# Antibody Fv mutants against a ribonuclease P protein

The target was the ribonuclease P protein component from Planctomycetota.

Target sequence: MNDTIHTNTSLKKEQRLRKRKDFEKVFEEGTVFRCKNLNAYVLPNSLDFSRIGLVTGKKVGHAVERNRIRRLLRECFRLNKALLGPGLDVVLVAKKGFPTTFSGAEEEFKRLIGRLKIQRKSG

Starting Fv, numbered sequentially along each chain: VH: EVQLQQSGAELVKPGASVKLSCKASGYTDDSYIIYWVKQRPGQGPEWIGEINPEFGFTKFNEKFKSKATLTVDKSSSTAYIQLSSLTSEDSAVYYCSSSGDDDPTSDAFHYWGQGTTLTVSS VL: DVVMTQTPKFLLVSAGDRVTITCKASQSVFEELAWYQQKPGQSPKLLIYYVSTRHTGVPDRFTGSGYGTDFTFTISAVQAEDLAVYFCQQSFITPMTFGGGTKLEIK

Predicted structure:
């Protein structure tokens, strides 16, 4: 079998959490995983793919900085969603001090995903 | 600087409900998290749940999900816990606590109110 | 739920002694661990978070170390005002959980 490495890096509309009810469900029912600069709320879904929601609070920065961080996190998810795997609704909450460079943001994103994968395998 | 001021002691009968308050002051904005903690004599603290005043989202320890309701009044910077269907097992000191304004990367319980003693007695 | 097991449960020491309290988590909590002091009749007070970062105003005789599942809290030279119950607490994964406490008494 030709095992060509295809990383689908597109971020489709259905892969985003957009409705407030979907965010509230993930916050209420999801498991929280915490890191220094980024927290994740994670709720299994019944889909063949994972969905992402992004939250940036006032302490993260002004509107321009918050928009930049959201863009960085969307980029991280888009490029690394294979690492997360399917079947999860994930809300990422950026905290003050979250990196404003792609390399820093990706390091934090991958750290969180690594912790999630360890917890899922052990539980 | 940062302070959490809780409401006074309550003596209530079994089956009643009670609403306890926690007024926050000295924060630079409303992005902190308010935690609620129960502590019975001779026992370690138990996390009841939390509320994020900025977004209004709540999270509960499953153990307390049917017992407690968390709300916040942003205009007065006051958080509330309502405890329903009270029994003697709900007799405890209830603390509010918050994340750090001085280190917003931390989710530890940086600041604590003085506690509210709830006594449920016939 | 992550179970936080503290040892010992009780210590009786003399002023100036070095005190060591351990906290073991039932699964890795990485560096998301804090230590609290609760003096008689008072609310808990944060001493250390992120394993080893002292909260503002906490004397340097209080230190913490560890990672993952095994954590240590140390008072290098105990003072009379350190009489309290000490708790560890993990904040990595919900529900957030505390240790059962270590009661420290001074002769």
């Amino acid at each position: 079998m030709n095992d060509t490495i295809h990383t689908n890096t597109s971020l489709k509309k259905e892969q985003r959490l957009r409705k407030r009810k979907d965010f509230e469900k993930v916050f209420e029912e999801g498991t929280v995983f915490r890191c220094k600069n980024l927290n994740a709320y994670v709720l299994p879904n019944s889909l063949d793919f994972s969905r992402i929601g992004l939250v940036t609070g006032k302490k993260v920065g002004h509107a321009v900085e918050r928009n930049r961080i959201r863009r960085l996190l969307r980029e991280c998810f888009r490029l690394n969603k294979a690492l997360l795997g399917p079947g999860l609704d994930v809300v990422l909450v950026a905290k003050k001090g979250f990196p404003t460079t792609f390399s820093g943001a990706e390091e934090e994103f991958k750290r969180l995903i690594g912790r999630l994968k360890i917890q899922r395998k052990s539980g | 600087e940062v302070q959490l001021q809780q409401s006074g002691a309550e003596l209530v009968k079994p089956g009643a409900s009670v609403k306890l308050s926690c007024k926050a002051s000295g924060y630079t904005d409303d992005s902190y998290i308010i935690y609620w903690v129960k502590q019975r004599p001779g026992q370690g603290p138990e996390w009841i749940g939390e509320i994020n005043p900025e977004f209004g989202f709540t999270k509960f320890n499953e153990k307390f999900k049917s017992k407690a309701t968390l709300t916040v009044d942003k205009s007065s910077s006051t958080a509330y816990i309502q405890l329903s269907s009270l029994t003697s097992e709900d007799s405890a000191v209830y603390y509010c606590s918050s994340s750090g304004d001085d280190d917003p990367t931390s989710d530890a319980f940086h600041y604590w109110g003085q506690g509210t003693t709830l006594t449920v007695s016939s | 739920d992550v179970v936080m097991t503290q040892t010992p449960k009780f210590l009786l020491v003399s002023a100036g002694d070095r005190v060591t309290i351990t906290c073991k988590a039932s699964q890795s909590v990485f560096e998301e661990l804090a230590w609290y002091q609760q003096k008689p009749g008072q609310s808990p007070k944060l001493l250390i978070y992120y394993v080893s970062t002292r909260h503002t105003g906490v004397p340097d005789r209080f230190t913490g170390s560890g990672y993952g599942t095994d954590f240590t809290f140390t008072i290098s030279a105990v003072q009379a005002e350190d009489l309290a119950v000490y708790f560890c607490q993990q904040s990595f994964i919900t529900p957030m959980t505390f240790g059962g406490g270590t009661k420290l008494e001074i002769k």

All structures and binding effects here are computed predictions, and experiments might show otherwise.

## 1. Heavy T105S and light S91G

Heavy Thr105 in CDR-H3 hydrogen-bonded through its backbone to target Lys95, while light Ser91 in CDR-L3 grazed target Arg34. Predicted affinity increased, and both mutations were carried forward. Serine and glycine kept the same contacts. Smaller side chains may have eased the fit, but neither mutation could be credited alone.

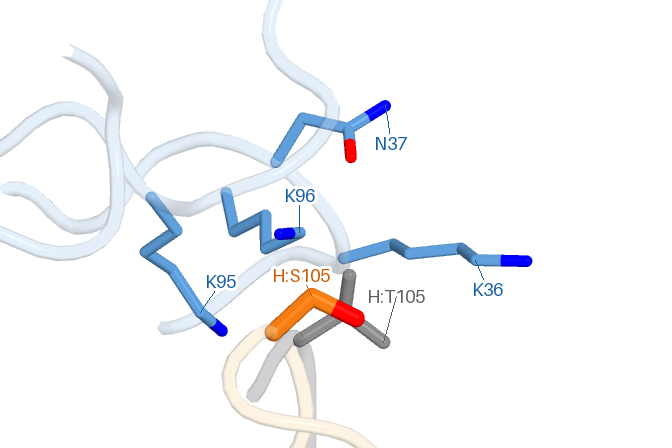
Heavy T105S near target Lys95 and Lys96, with the old side chain gray, the new one orange and target residues blue. Each close-up shows one of several predicted models, with close polar atoms joined by dashes; the text follows the consensus of the predictions, so the two can differ.

## 2. Heavy F55Y

Heavy Phe55 in CDR-H2 rested against target Val55 and Gly57. The mutant was predicted to bind more tightly and became the best design so far. Tyrosine only brushed target Arg20 in this model, and heavy Glu54 lost its contact with target Gly57 and its hydrogen bond to target Lys58. The contacts did not explain the gain.

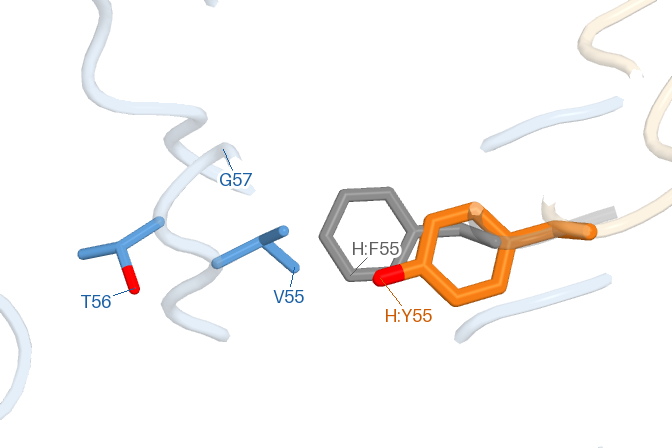
Heavy F55Y beside target Val55, Thr56 and Gly57.

## 3. Light S28D

Light Ser28 in CDR-L1 made only glancing contact with target Gln119. Predicted affinity was essentially unchanged, so serine stayed. Aspartate was just as peripheral, and its charge apparently found no partner.

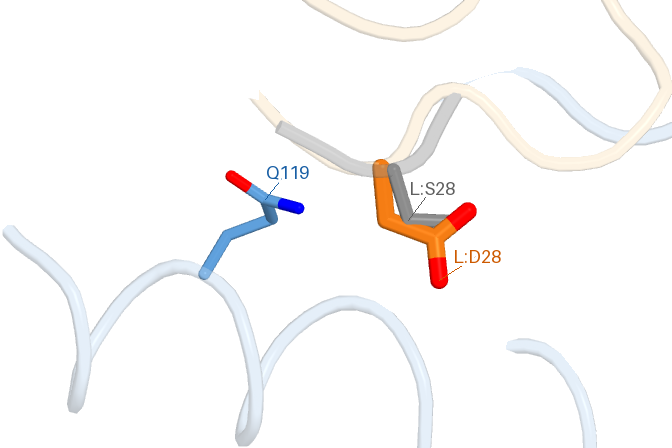
Light S28D near target Gln119.

## 4. Light E32Q

Light Glu32 in CDR-L1 lay against target Arg34. The mutant ranked lower than the best design so far and was dropped. Glutamine touched target Arg34 and Cys35, while light Phe92 lost contact with target Gln119. The amide preserved glutamate's shape but removed a negative charge that probably suited this basic patch.

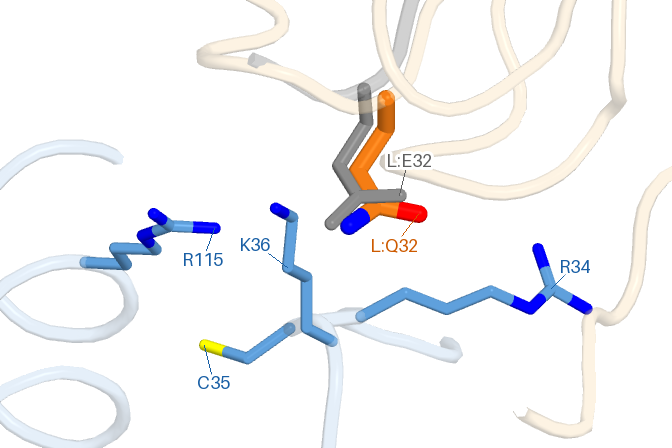
Light E32Q with target Arg34, Cys35, Lys36 and Arg115.

## 5. Light F92P

Light Phe92 in CDR-L3 packed against target Phe33, Arg115 and Gln119 and shared a backbone hydrogen bond with target Arg34. Predicted affinity fell sharply, and the mutation was rejected. The complex could not be modelled reliably. Proline lacks both the aromatic ring and a backbone NH, so it may have disrupted packing and backbone pairing together.

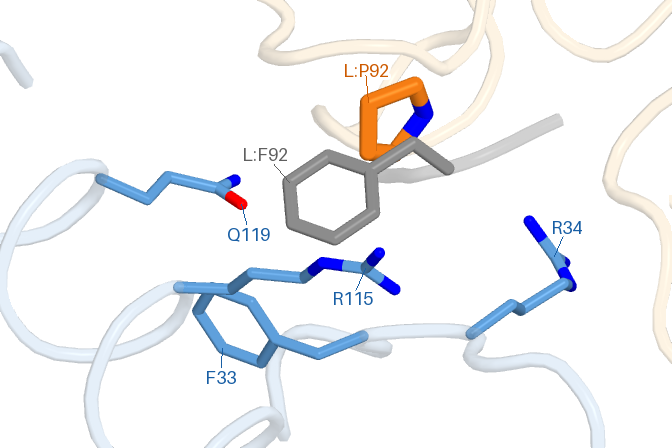
Light F92P with target Phe33, Arg34, Arg115 and Gln119.

## 6. Heavy S105F

Heavy Ser105 held the CDR-H3 backbone hydrogen bond to target Lys95. Phenylalanine was expected to hurt binding badly and was not kept. It retained that bond and leaned on Lys95, but heavy Asp107 lost its salt bridge to target Arg34 and its hydrogen bond to target Asn39. Light Phe92 also left target Gln119. The bulky ring probably disturbed a loop that accommodated serine or threonine.

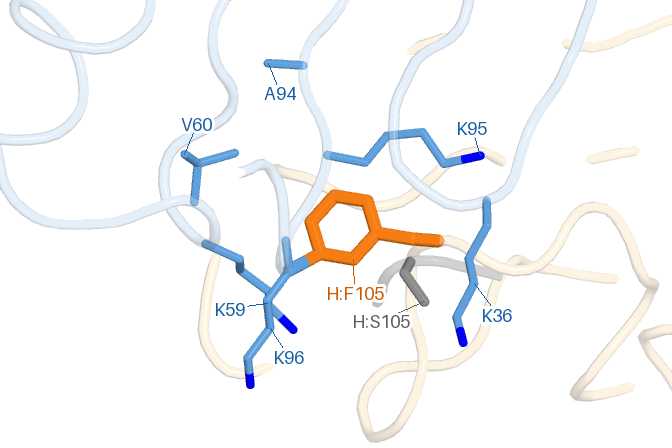
Heavy S105F among target Lys36, Lys59, Lys95 and Lys96.

## 7. Light T94S

Light Thr94 in CDR-L3 sat against target Val32, hydrogen-bonding to its backbone through both main chain and side chain. The mutation was expected to help binding, giving a new best design so far. Serine preserved all these interactions. Threonine's methyl group thus seemed dispensable, although the contacts did not show why removing it helped.

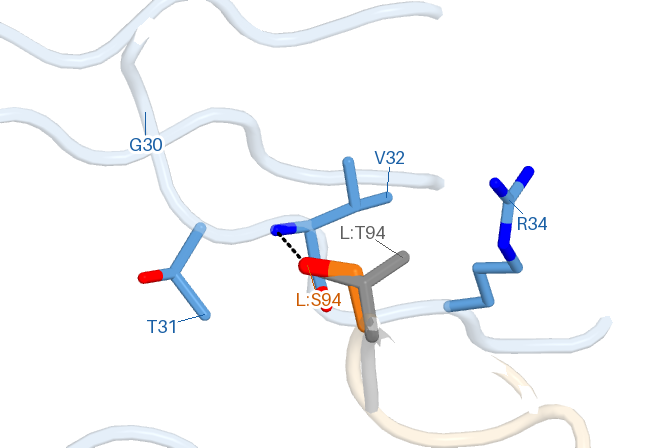
Light T94S beside target Thr31, Val32 and Arg34.

## 8. Heavy E54W and light E31Y

Heavy Glu54 in CDR-H2 touched target Lys58 and hydrogen-bonded to its backbone, and light Glu31 in CDR-L1 formed a salt bridge with target Arg115. This mutant was predicted to bind far more weakly, and both glutamates stayed. No dependable binding arrangement emerged. Replacing acids with large aromatics probably suited the basic surface poorly, though either mutation could have been responsible.

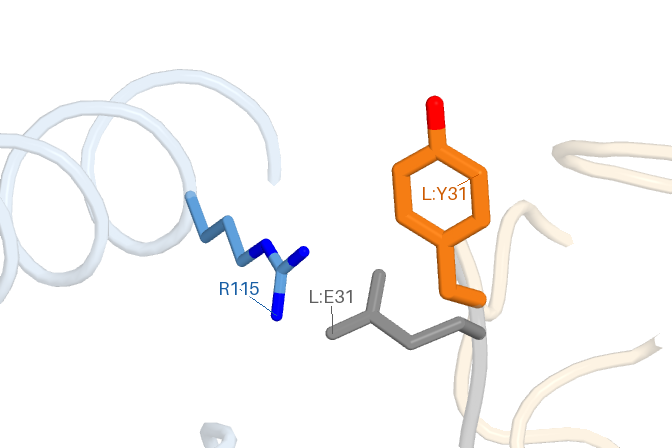
Light E31Y near target Arg115.

## 9. Heavy S99T

Heavy Ser99 in CDR-H3 had no consistent contact with the target. The mutant ranked level with the best design so far and was set aside. Threonine did not engage the target either. Light Gly91 gained a backbone hydrogen bond to target Arg34, perhaps offsetting contacts lost by heavy Asp29 and light Phe92.

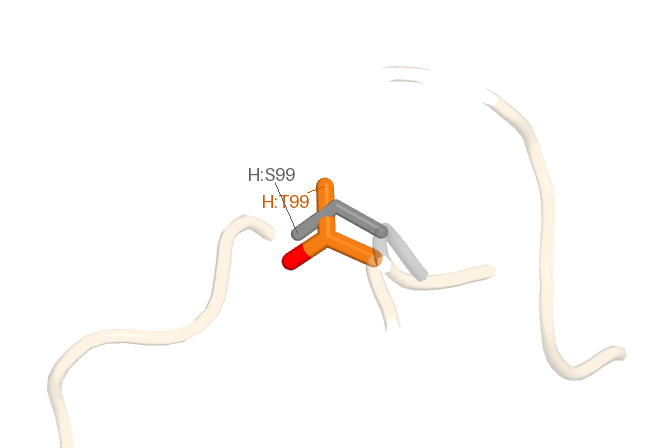
Heavy S99T, with no target residue close enough to be drawn.

## 10. Heavy D107F

Heavy Asp107 in CDR-H3 formed salt bridges with target Arg34 and Lys95 and a hydrogen bond with target Asn39. With phenylalanine, predicted affinity decreased, so aspartate was retained. The ring lay against Arg34 but could make none of those polar interactions. New heavy-chain bonds to target Lys58 and Lys59 apparently did not compensate, and some packing was lost elsewhere.

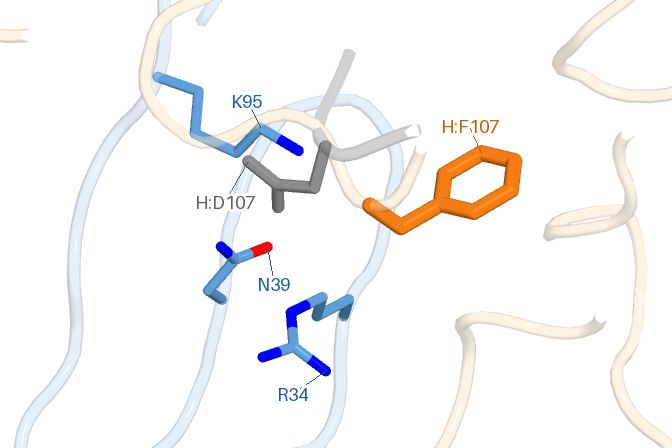
Heavy D107F with target Arg34, Asn39 and Lys95.

## 11. Heavy Y55L

In the best design so far, heavy Tyr55 contacted target Val55 and hydrogen-bonded through its backbone to target Arg20. Leucine made little difference to predicted binding and was not adopted. It reproduced these contacts, suggesting that an aromatic ring was not essential here.

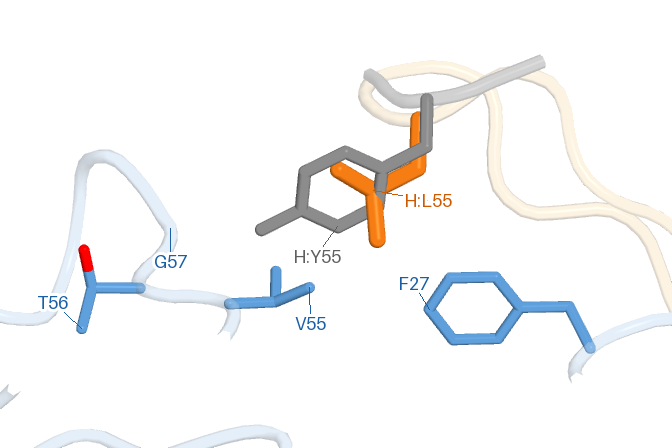
Heavy Y55L near target Phe27, Val55 and Gly57.

## 12. Heavy E54D

Heavy Glu54 lay along target Lys58 and hydrogen-bonded to its backbone. Predicted affinity held steady, and glutamate remained. The shorter aspartate exchanged that hydrogen bond for a salt bridge with the same lysine, plausibly an even trade. Heavy Lys59 also lost contact with target Tyr41.

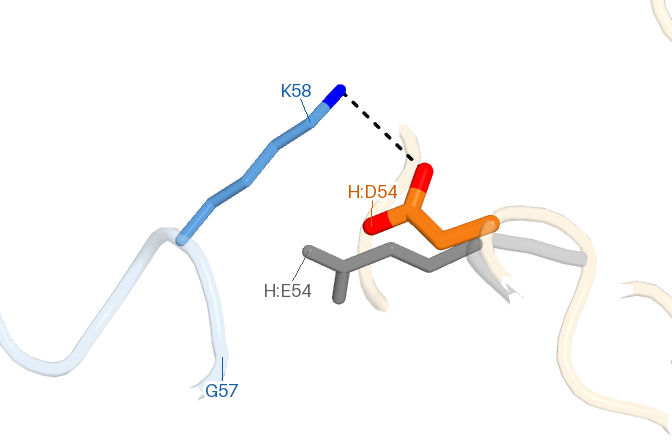
Heavy E54D beside target Gly57 and Lys58.

## 13. Light S28T and light F92Y

Light Ser28 skimmed target Gln119, while light Phe92 contacted target Phe33, Arg115 and Gln119 and paired with the Arg34 backbone. Together the mutations were expected to hurt binding, and neither was kept. Thr28 made no lasting contact, and Tyr92 lost Gln119 but held its other partners. Heavy Ser31 and Tyr55 also lost packing. The added hydroxyl at light 92 may have fitted poorly, but its effect was not isolated.

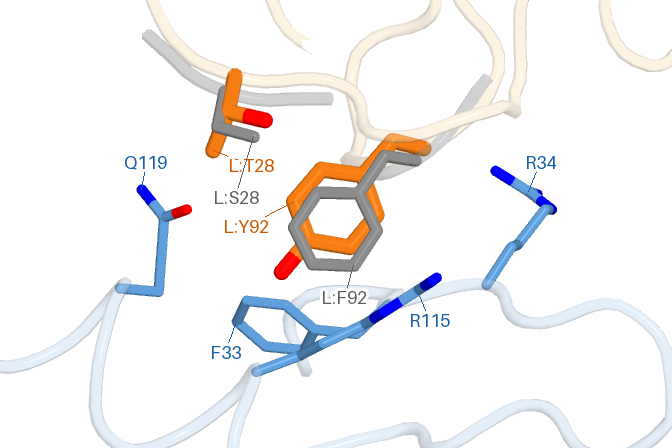
Light F92Y and S28T with target Phe33, Arg34, Arg115 and Gln119.

## 14. Heavy E54Q and light Q27N

Heavy Glu54 hydrogen-bonded to the backbone of target Lys58, and light Gln27 in CDR-L1 to target Gln119. The mutant was predicted to bind about as well as the best design so far, which stayed in place. Gln54 only grazed target Lys58, and Asn27 lightly touched target Gln119 and Ser122. Heavy Ser31 and Tyr55 again lost packing. The original hydrogen bonds therefore seemed to contribute little.

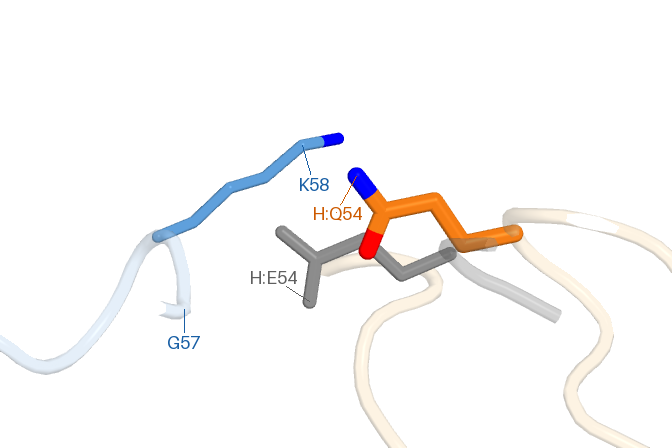
Heavy E54Q near target Gly57 and Lys58.

## 15. Light S94D

Light Ser94 was hydrogen-bonded to the backbone of target Val32. Aspartate lowered predicted affinity and was discarded. It still touched Val32 and gained a salt bridge with target Arg34, but the hydrogen bonds to Val32 disappeared. Contacts also shifted elsewhere, mostly in the heavy chain. Unlike serine or threonine, a carboxylate cannot donate a hydrogen bond, which probably mattered more than the added charge.

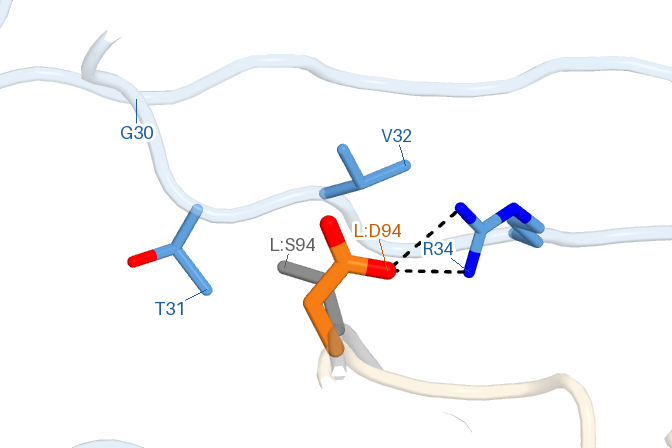
Light S94D beside target Thr31, Val32 and Arg34.

## 16. Heavy D107Y and light G91A

Heavy Asp107 linked target Arg34, Asn39 and Lys95, while light Gly91 was in marginal contact with target Arg34. The mutant ranked lower and was not carried forward. Tyr107 had no stable target contact, Ala91 gained a backbone hydrogen bond to Arg34, and heavy Asp29, Ser31 and Tyr55 lost packing. Given the result for D107F, losing the aspartate was the likelier cause, although alanine was never tested alone.

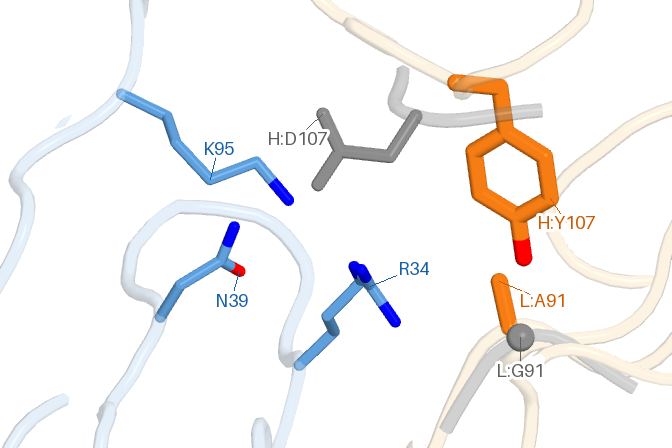
Heavy D107Y and light G91A with target Arg34, Asn39 and Lys95.

## The final design and what the target favors

Mutant 7 was the best overall, combining heavy F55Y and T105S with light S91G and T94S. Its interface was modelled with confidence, and it was predicted to bind far more tightly than the starting Fv.

Final sequences: VH: EVQLQQSGAELVKPGASVKLSCKASGYTDDSYIIYWVKQRPGQGPEWIGEINPEYGFTKFNEKFKSKATLTVDKSSSTAYIQLSSLTSEDSAVYYCSSSGDDDPSSDAFHYWGQGTTLTVSS VL: DVVMTQTPKFLLVSAGDRVTITCKASQSVFEELAWYQQKPGQSPKLLIYYVSTRHTGVPDRFTGSGYGTDFTFTISAVQAEDLAVYFCQQGFISPMTFGGGTKLEIK

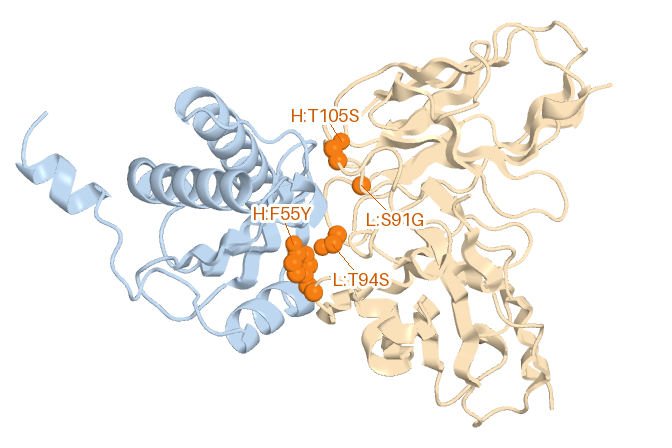
The final complex, with the target pale blue, the binder pale orange and side chains that differ from the start as orange spheres.

The predictions favored acids facing this target's basic residues, most clearly aspartate at heavy 107, between target Arg34 and Lys95, and glutamate at light 32, beside Arg34. Light Glu31 and heavy Asp29, Asp30, Glu50 and Asp101 also formed salt bridges, but their individual value was untested.

Along the target strand from Thr31 to Arg34, the models favored phenylalanine at light 92 and a small hydroxyl side chain, preferably serine, at light 94. Small residues also suited heavy 105 and light 91, where serine and glycine helped as a pair. At heavy 55, tyrosine ranked above phenylalanine, and leucine did about as well as tyrosine. Heavy 54 tolerated aspartate or, alongside light Q27N, glutamine.

The predictions argued against proline at light 92, bulk at heavy 105, aromatics in place of heavy Asp107, and aromatics at heavy 54 and light 31 together. They also disfavored gaining a salt bridge at light 94 at the cost of hydrogen bonds to the target's backbone.